# Nanobody design against a Staphylococcaceae XRE-family regulator

The target is the XRE-family helix-turn-helix domain of a DNA-binding transcriptional regulator from Staphylococcaceae.

Target sequence: MESFSNSKLKSNLSIILYHFRIEYNLTRKAMASILSISLNALTSIENGKSTPTLETLYKYALNFDTTISKIIERAENYE

Starting nanobody (numbered sequentially, not by an antibody scheme): QVQLVESGGGLVQPGGRLRLSCAASGFSSSNGLTQWYRQSPGTERELVAAIGKISPYEDYGDSVKGRFTISRDNAKTTVYLEMNSLKPEDTATYYCSAPGRFRRYWGRGTQVTVSS

Co-folded model of the target and the binder:
């Protein structure tokens, strides 16, 4: 059951996290403000070029009433 | 159960003021993203204002900037929308919305009518 690479995880996370933003009609600037990260950092996360920190994932979880474990689960099980 | 309950709507004259409340219960976080939307008959829901977990995030639709203010109480279970300088164009049903475990949750709405 070798799952997938760090590259695949980043790609899947980028898609999951992008949808959090789009579903709530948030611009990248607004989302970066909610997460207290730079616009460049958010753009890199959503483009699959960087892995969000645990702190960043926690802020997603708090704002979207979920948990880091559920976010990761969705990313691991993404088609 | 997850619930959002709006209150504070009513009939006011142009130039008047109202304060709407959105009381949240059953959410795992008292401090999550909360948004106000409004809808007039025959139109789609329009984002009016949003407040995030991390202060000082607040955002407003262009048509209400400078007239509306969103805030949250100290217990972080109630979100307010202070509406000043109300116009007939602000007449709508106002809904609050917040993310839940599986989907976005909506209140049932409160009516605001601005009429001379």
């Amino acid at each position: 059951m070798e799952s997938f690479s760090n590259s695949k995880l980043k790609s899947n996370l980028s898609i999951i996290l992008y949808h959090f933003r789009i579903e709530y009609n948030l611009t990248r600037k607004a989302m970066a403000s909610i997460l207290s990260i730079s616009l460049n950092a958010l753009t890199s996360i959503e483009n699959g070029k960087s892995t969000p920190t645990l702190e960043t994932l926690y802020k997603y979880a708090l704002n979207f009433d979920t948990t880091i474990s559920k976010i990761i689960e969705r990313a691991e099980n993404y088609e | 159960q997850v619930q959002l309950v709006e209150s504070g709507g009513g009939l006011v004259q142009p130039g008047g003021r109202l304060r709407l409340s959105c009381a949240a219960s059953g959410f795992s976080s008292s401090n999550g993203l909360t948004q106000w939307y409004r809808q007039s008959p025959g139109t789609e829901r329009e984002l009016v204002a949003a407040i995030g977990k991390i202060s000082p995030y607040e955002d407003y639709g262009d048509s209400v900037k400078g007239r509306f203010t969103i805030s949250r109480d100290n217990a972080k279970t109630t979100v307010y929308l202070e509406m000043n300088s109300l116009k007939p164009e602000d007449t709508a049903t106002y809904y609050c919305s917040a993310p839940g475990r599986f989907r976005r949750y909506w209140g049932r709405g409160t009516q605001v009518t601005v009429s001379s």

All structures and changes in binding described here were computed, not measured.

## 1. R101H

The R101H mutant, altered in CDR3, was predicted to bind more tightly than the starting design. Arg101 had held its positive charge close to the target's Lys70. His101 packed against that lysine and hydrogen-bonded to target Thr66 and the backbone of Phe64 and Asp65. Next door, the binder's Phe102 gained contact with target Phe20, Ile71 and Arg74. Relieving the repulsion probably let the loop settle, and this mutant became the baseline.

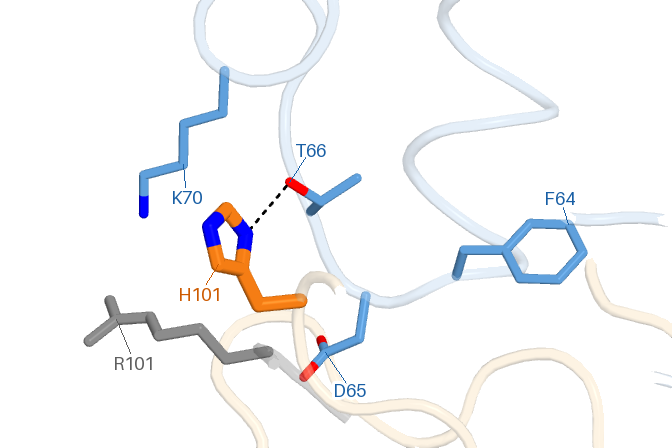
R101H near target Phe64, Asp65, Thr66 and Lys70, with the old side chain gray, the new one orange and the target's residues blue. In every panel, a dashed line is a polar contact in that particular model; the text follows the consensus of the predictions, so the two can differ.

## 2. S29Y/K53P

Predicted binding was much weaker with S29Y/K53P. Ser29 in CDR1 had hydrogen-bonded to target Asp65, while Lys53 in CDR2 had packed on target Asn63 and bonded to it through the backbone. The mutant could not be placed reliably on the target. Tyrosine's bulk or proline's constrained backbone might have been responsible, but neither was tested alone.

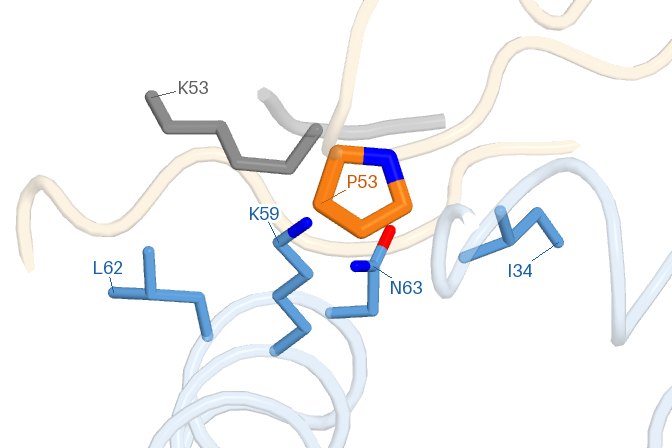
K53P, with the mutant laid onto the earlier design's pose, near target Ile34, Lys59, Leu62 and Asn63.

## 3. S29R/H101D

Together, S29R and H101D strengthened predicted binding. Arg29 lost serine's side-chain hydrogen bond to target Asp65 but kept the backbone one. Asp101 gave up the bond to target Phe64, retained those to Asp65 and Thr66, and formed a salt bridge with Lys70. Opposite charges plausibly helped, although the gain cannot be assigned to either mutation. Both entered the baseline.

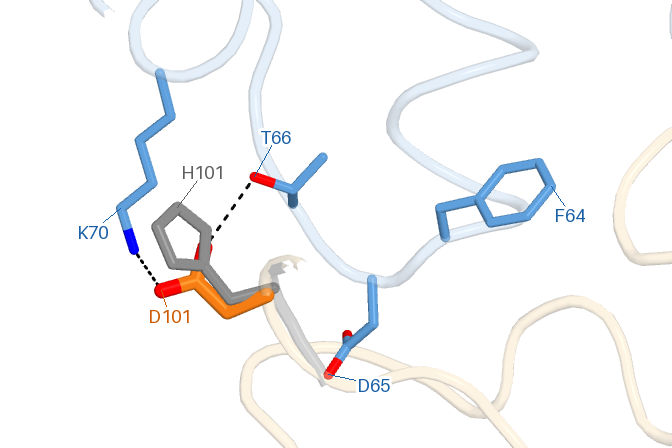
H101D beside target Phe64, Asp65, Thr66 and Lys70.

## 4. Y57W

Y57W left predicted binding about the same. Tyr57 in CDR2 had rested on Ala30 and Ile34 of a target helix, and the larger tryptophan also reached Ser33. However, the binder's Ser55 lost its hydrogen bond to the backbone of target Ile34, perhaps offsetting the added contact. Tyrosine stayed.

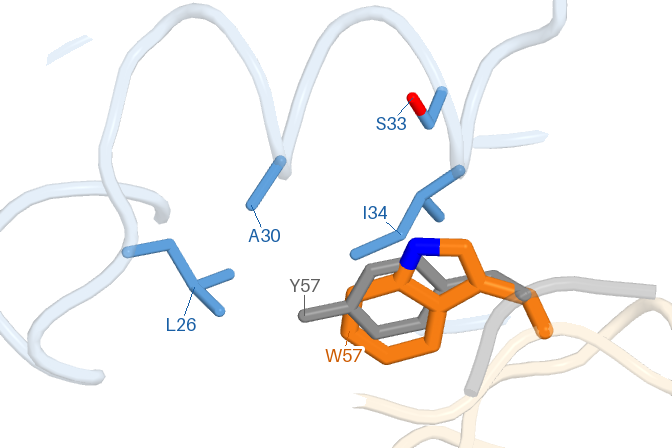
Y57W beside target Leu26, Ala30, Ser33 and Ile34.

## 5. G100L

The CDR3 mutation G100L made no appreciable difference to predicted binding. Gly100 had only grazed target Phe64 and Asp65. Leucine packed on Asp65, and the binder's Ser28 gained a hydrogen bond to the same residue. A hydrophobic side chain probably had little to gain against an aspartate, and it was not kept.

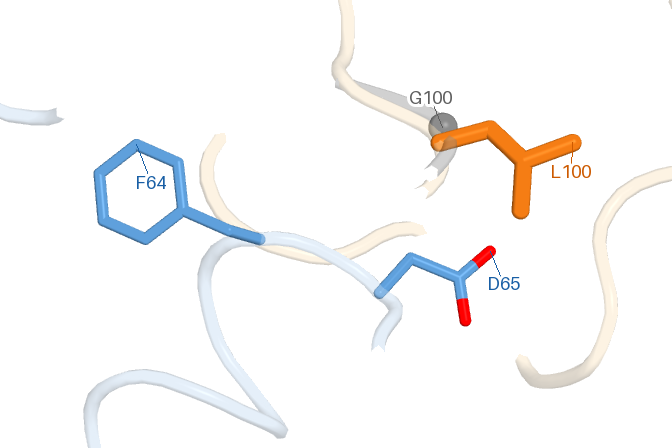
G100L beside target Phe64 and Asp65.

## 6. R103P

With R103P in CDR3, predicted binding was stronger. Arg103 had merely brushed target Tyr24, and proline made no lasting contact, so the effect appeared indirect. In CDR1, Phe27, Ser28 and Arg29 gave up their earlier contacts with target Asp65. Instead, the Arg29 side chain bonded to the Asp65 backbone and lay against Asp65 and Thr66. Proline may have stiffened CDR3 in a useful shape, and this mutant became the baseline.

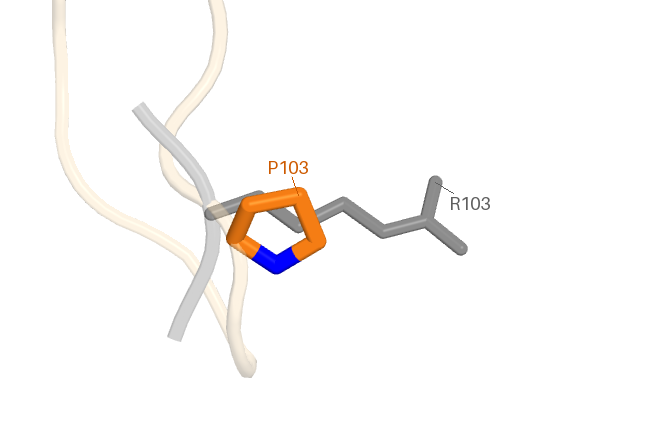
R103P, with no target residue close enough to be drawn.

## 7. R29S

Restoring serine with R29S weakened predicted binding. Arginine's hydrogen bond and packing along target Asp65 and Thr66 gave way to a faint touch on Asp65. The binder's Leu33 also traded target Phe64 for Tyr24. In this background, arginine's reach seemed to matter, and it was retained.

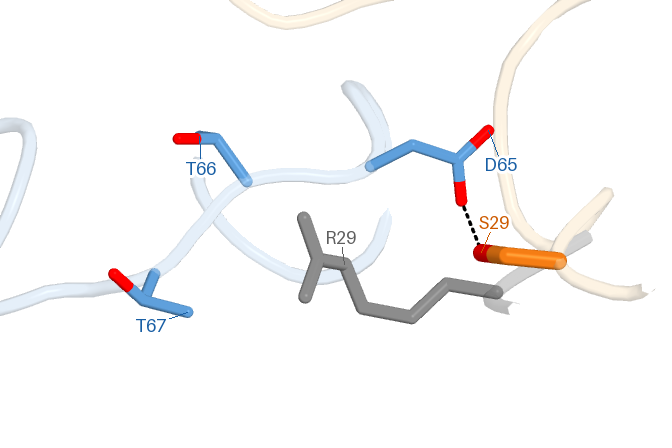
R29S beside target Asp65, Thr66 and Thr67.

## 8. P99N/G100R

The CDR3 double mutant P99N/G100R was predicted to bind far more weakly. Pro99 had packed on target Tyr24, Phe64 and Asp65, with Gly100 scarcely touching the surface. Asn99 added hydrogen bonds to Tyr24 and Phe64, and Arg100 formed a salt bridge with Asp65. But Arg100 also sat near the target's positive Lys70, and the binder's Arg29 lost its hold on Asp65 and Thr66. The new polar contacts apparently did not compensate, and the pair was discarded.

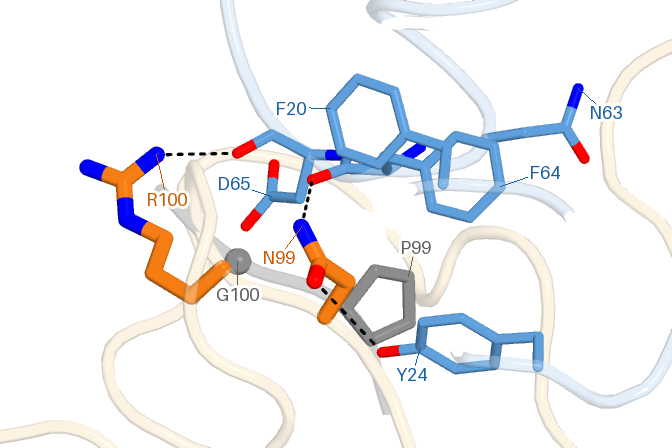
P99N/G100R among target Phe20, Tyr24, Asn63, Phe64 and Asp65.

## 9. P99N

On its own, P99N also made predicted binding much weaker. Asparagine hydrogen-bonded to target Tyr24 and the Asn63 backbone, but lost proline's packing on Tyr24. The binder's Arg29 again let go of target Asp65 and Thr66. Proline's rigid, nonpolar ring probably suited the aromatic surface better than an amide did.

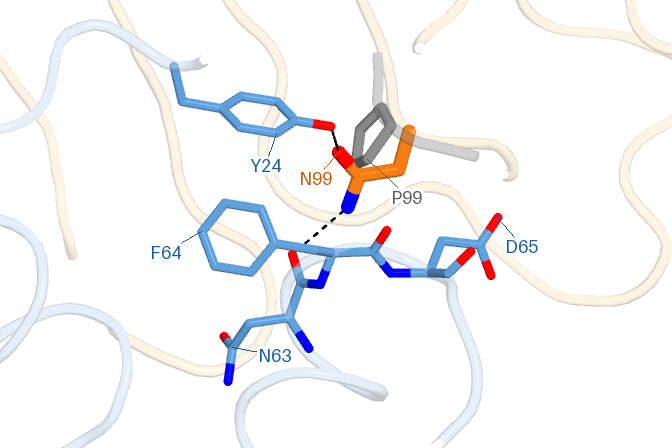
P99N beside target Tyr24, Asn63, Phe64 and Asp65.

## 10. G32R

G32R in CDR1 sharply weakened predicted binding. The Gly32 backbone had hydrogen-bonded to target Asp65, whereas arginine lost that bond and only skimmed Leu62 and Asn63. The binder's Arg29 shifted to target Leu62 and the Thr66 backbone. Glycine's small size or backbone freedom likely allowed the loop's close approach.

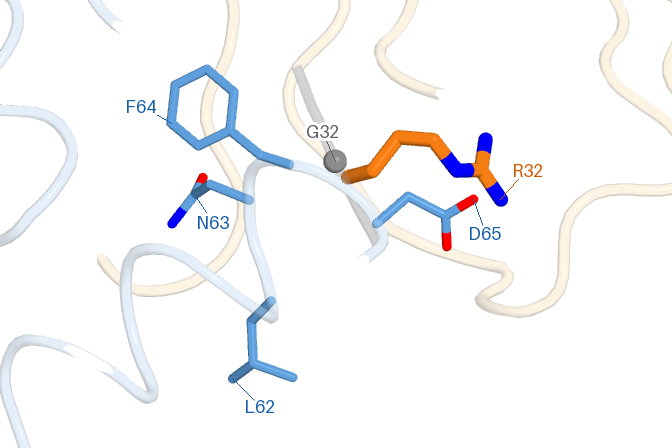
G32R beside target Leu62, Asn63, Phe64 and Asp65.

## 11. Y57W

On the baseline containing Pro103, Y57W was predicted to bind much more weakly. Tryptophan again added target Ser33 to tyrosine's contacts with Ala30 and Ile34. This time the binder's Arg29 lost its bond to target Asp65 and its packing on Thr66, and the binder's Asn31 left target Leu62. The local contacts did not explain the drop, but the larger ring may have shifted the whole nanobody. A mutation tolerated in one background proved costly in another.

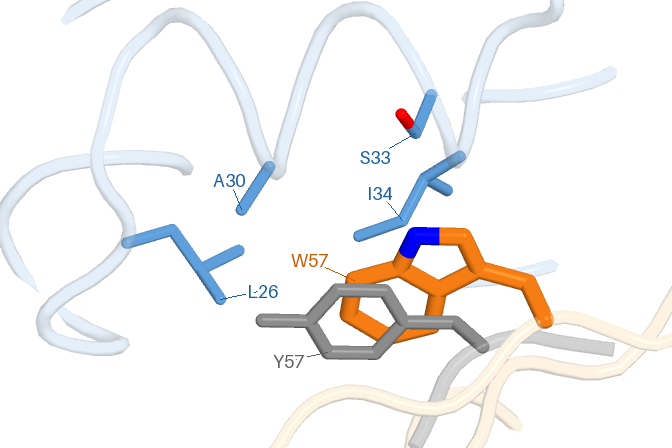
Y57W near target Leu26, Ala30, Ser33 and Ile34.

## 12. G52S

Predicted binding was weaker for G52S in CDR2. Glycine had no persistent target contact, and serine added a hydrogen bond to target Asn63. Meanwhile, the binder's Arg29 lost its bond to target Asp65 and its contact with Thr66, and the binder's Asn31 came off target Leu62. The new bond seemingly came at CDR1's expense, so glycine stayed.

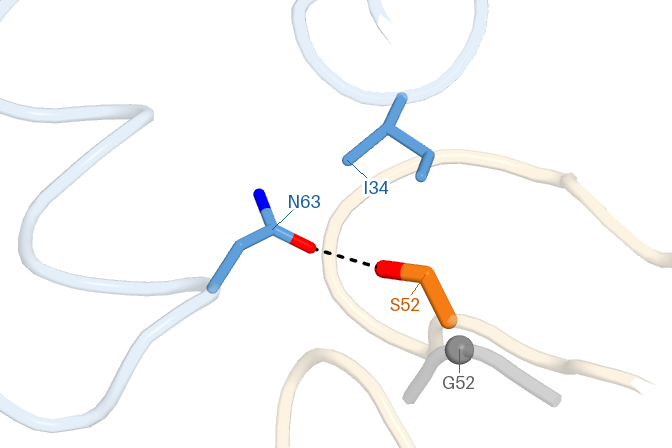
G52S beside target Ile34 and Asn63.

## 13. G100R

The single mutant G100R was predicted to bind more weakly. Where glycine had hardly met the target, arginine made a salt bridge and a hydrogen bond with Asp65, but approached the like-charged Lys70. The binder's Arg29 lost its contacts with target Asp65 and Thr66. Because leucine had been tolerated here on an earlier baseline, charge or competition with Arg29 seemed a likelier cause than size alone.

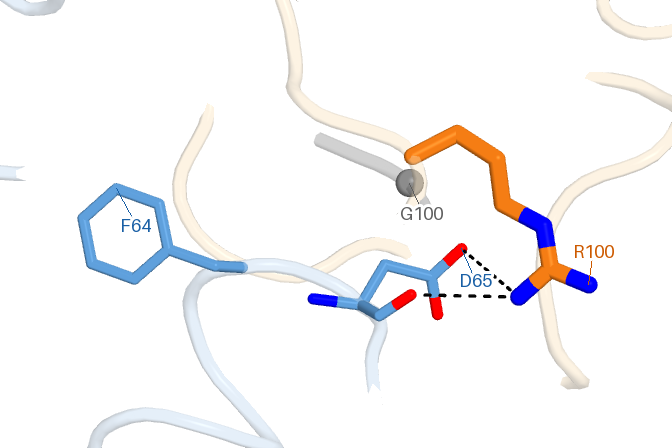
G100R beside target Phe64 and Asp65.

## 14. G32R/P99N

Combining G32R and P99N gave far weaker predicted binding. The baseline had used Gly32 to bond to target Asp65 and Pro99 to pack on target Tyr24, Phe64 and Asp65. With both replaced, no dependable binding orientation emerged, consistent with the harm each mutation did alone.

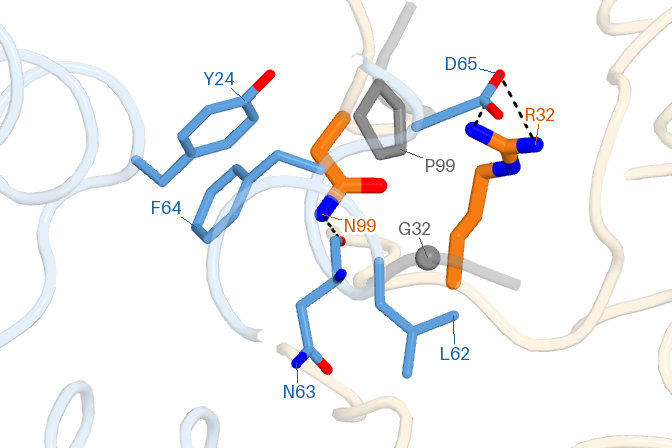
G32R/P99N near target Tyr24, Leu62, Asn63, Phe64 and Asp65.

## 15. N31M

N31M in CDR1 led to weaker predicted binding. Asn31 had packed on target Leu62 and bonded through its backbone to Asp65, while methionine made only glancing contact with Asp65. The binder's Arg29 and Leu33 also lost some packing. The longer, more hydrophobic side chain apparently unsettled the loop, and asparagine was kept.

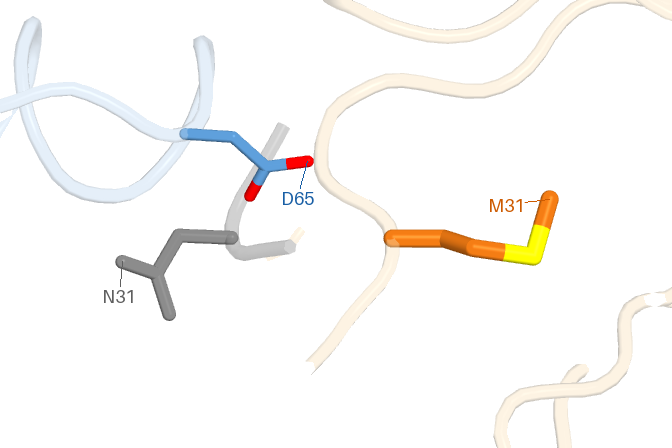
N31M near target Asp65, with the old binder laid onto the new pose.

## 16. R29S/G32R

The R29S/G32R mutant was predicted to bind much more weakly. Ser29 kept none of arginine's contacts with target Asp65 and Thr66. Arg32 replaced glycine's backbone bond with a salt bridge to Asp65, but the binder's Asn31 lost both that aspartate and target Leu62. Moving the positive charge along CDR1 did not make up for two individually unfavorable mutations.

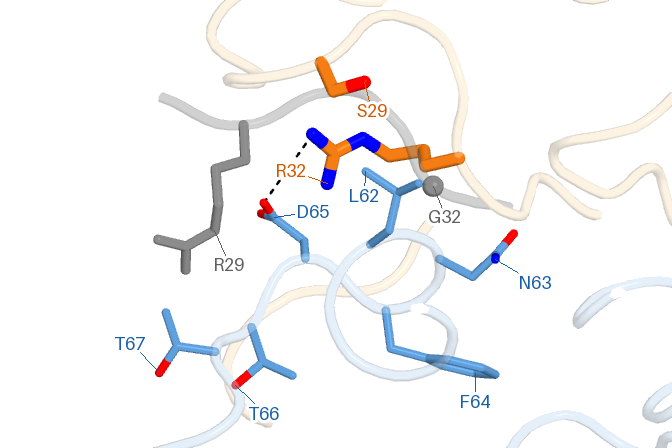
R29S/G32R beside target Leu62, Asn63, Phe64, Asp65, Thr66 and Thr67.

## The final design and what the target wants

The best design was the baseline set by mutant 6, carrying S29R/R101D/R103P relative to the start. It was predicted to bind far more tightly than the starting nanobody, with moderate confidence in the modelled interface.

Final sequence: QVQLVESGGGLVQPGGRLRLSCAASGFSRSNGLTQWYRQSPGTERELVAAIGKISPYEDYGDSVKGRFTISRDNAKTTVYLEMNSLKPEDTATYYCSAPGDFPRYWGRGTQVTVSS

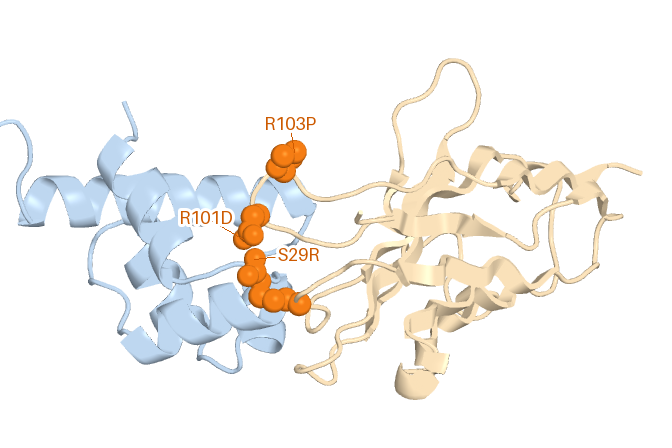
The final complex, with the target pale blue, the binder pale orange and the side chains that differ from the start as orange spheres.

The predictions favored a close fit around the target's Asp65 and Thr66. In CDR1, that meant a long arginine at 29, asparagine at 31 and glycine at 32. In CDR3, they favored proline at 99 against target Tyr24 and Phe64, aspartate at 101 opposite target Lys70, and proline at 103, probably for loop shape.

Other binder positions contributed contacts but were never varied. Leu33 and Phe102 covered hydrophobic target residues, Gln35 and Arg104 bonded to the target backbone at Tyr24 and Glu23 respectively, and Tyr37 bonded to target Asn25. In CDR2, glycine at 52 and tyrosine at 57, the latter against target Ala30 and Ile34, remained the preferred choices.

The predictions argued against positive charge near target Lys70, a bulky residue at binder position 32 and a polar replacement for Pro99. New hydrogen bonds and salt bridges were poor trades when they came with the loss of CDR1's hold on target Asp65 and Thr66.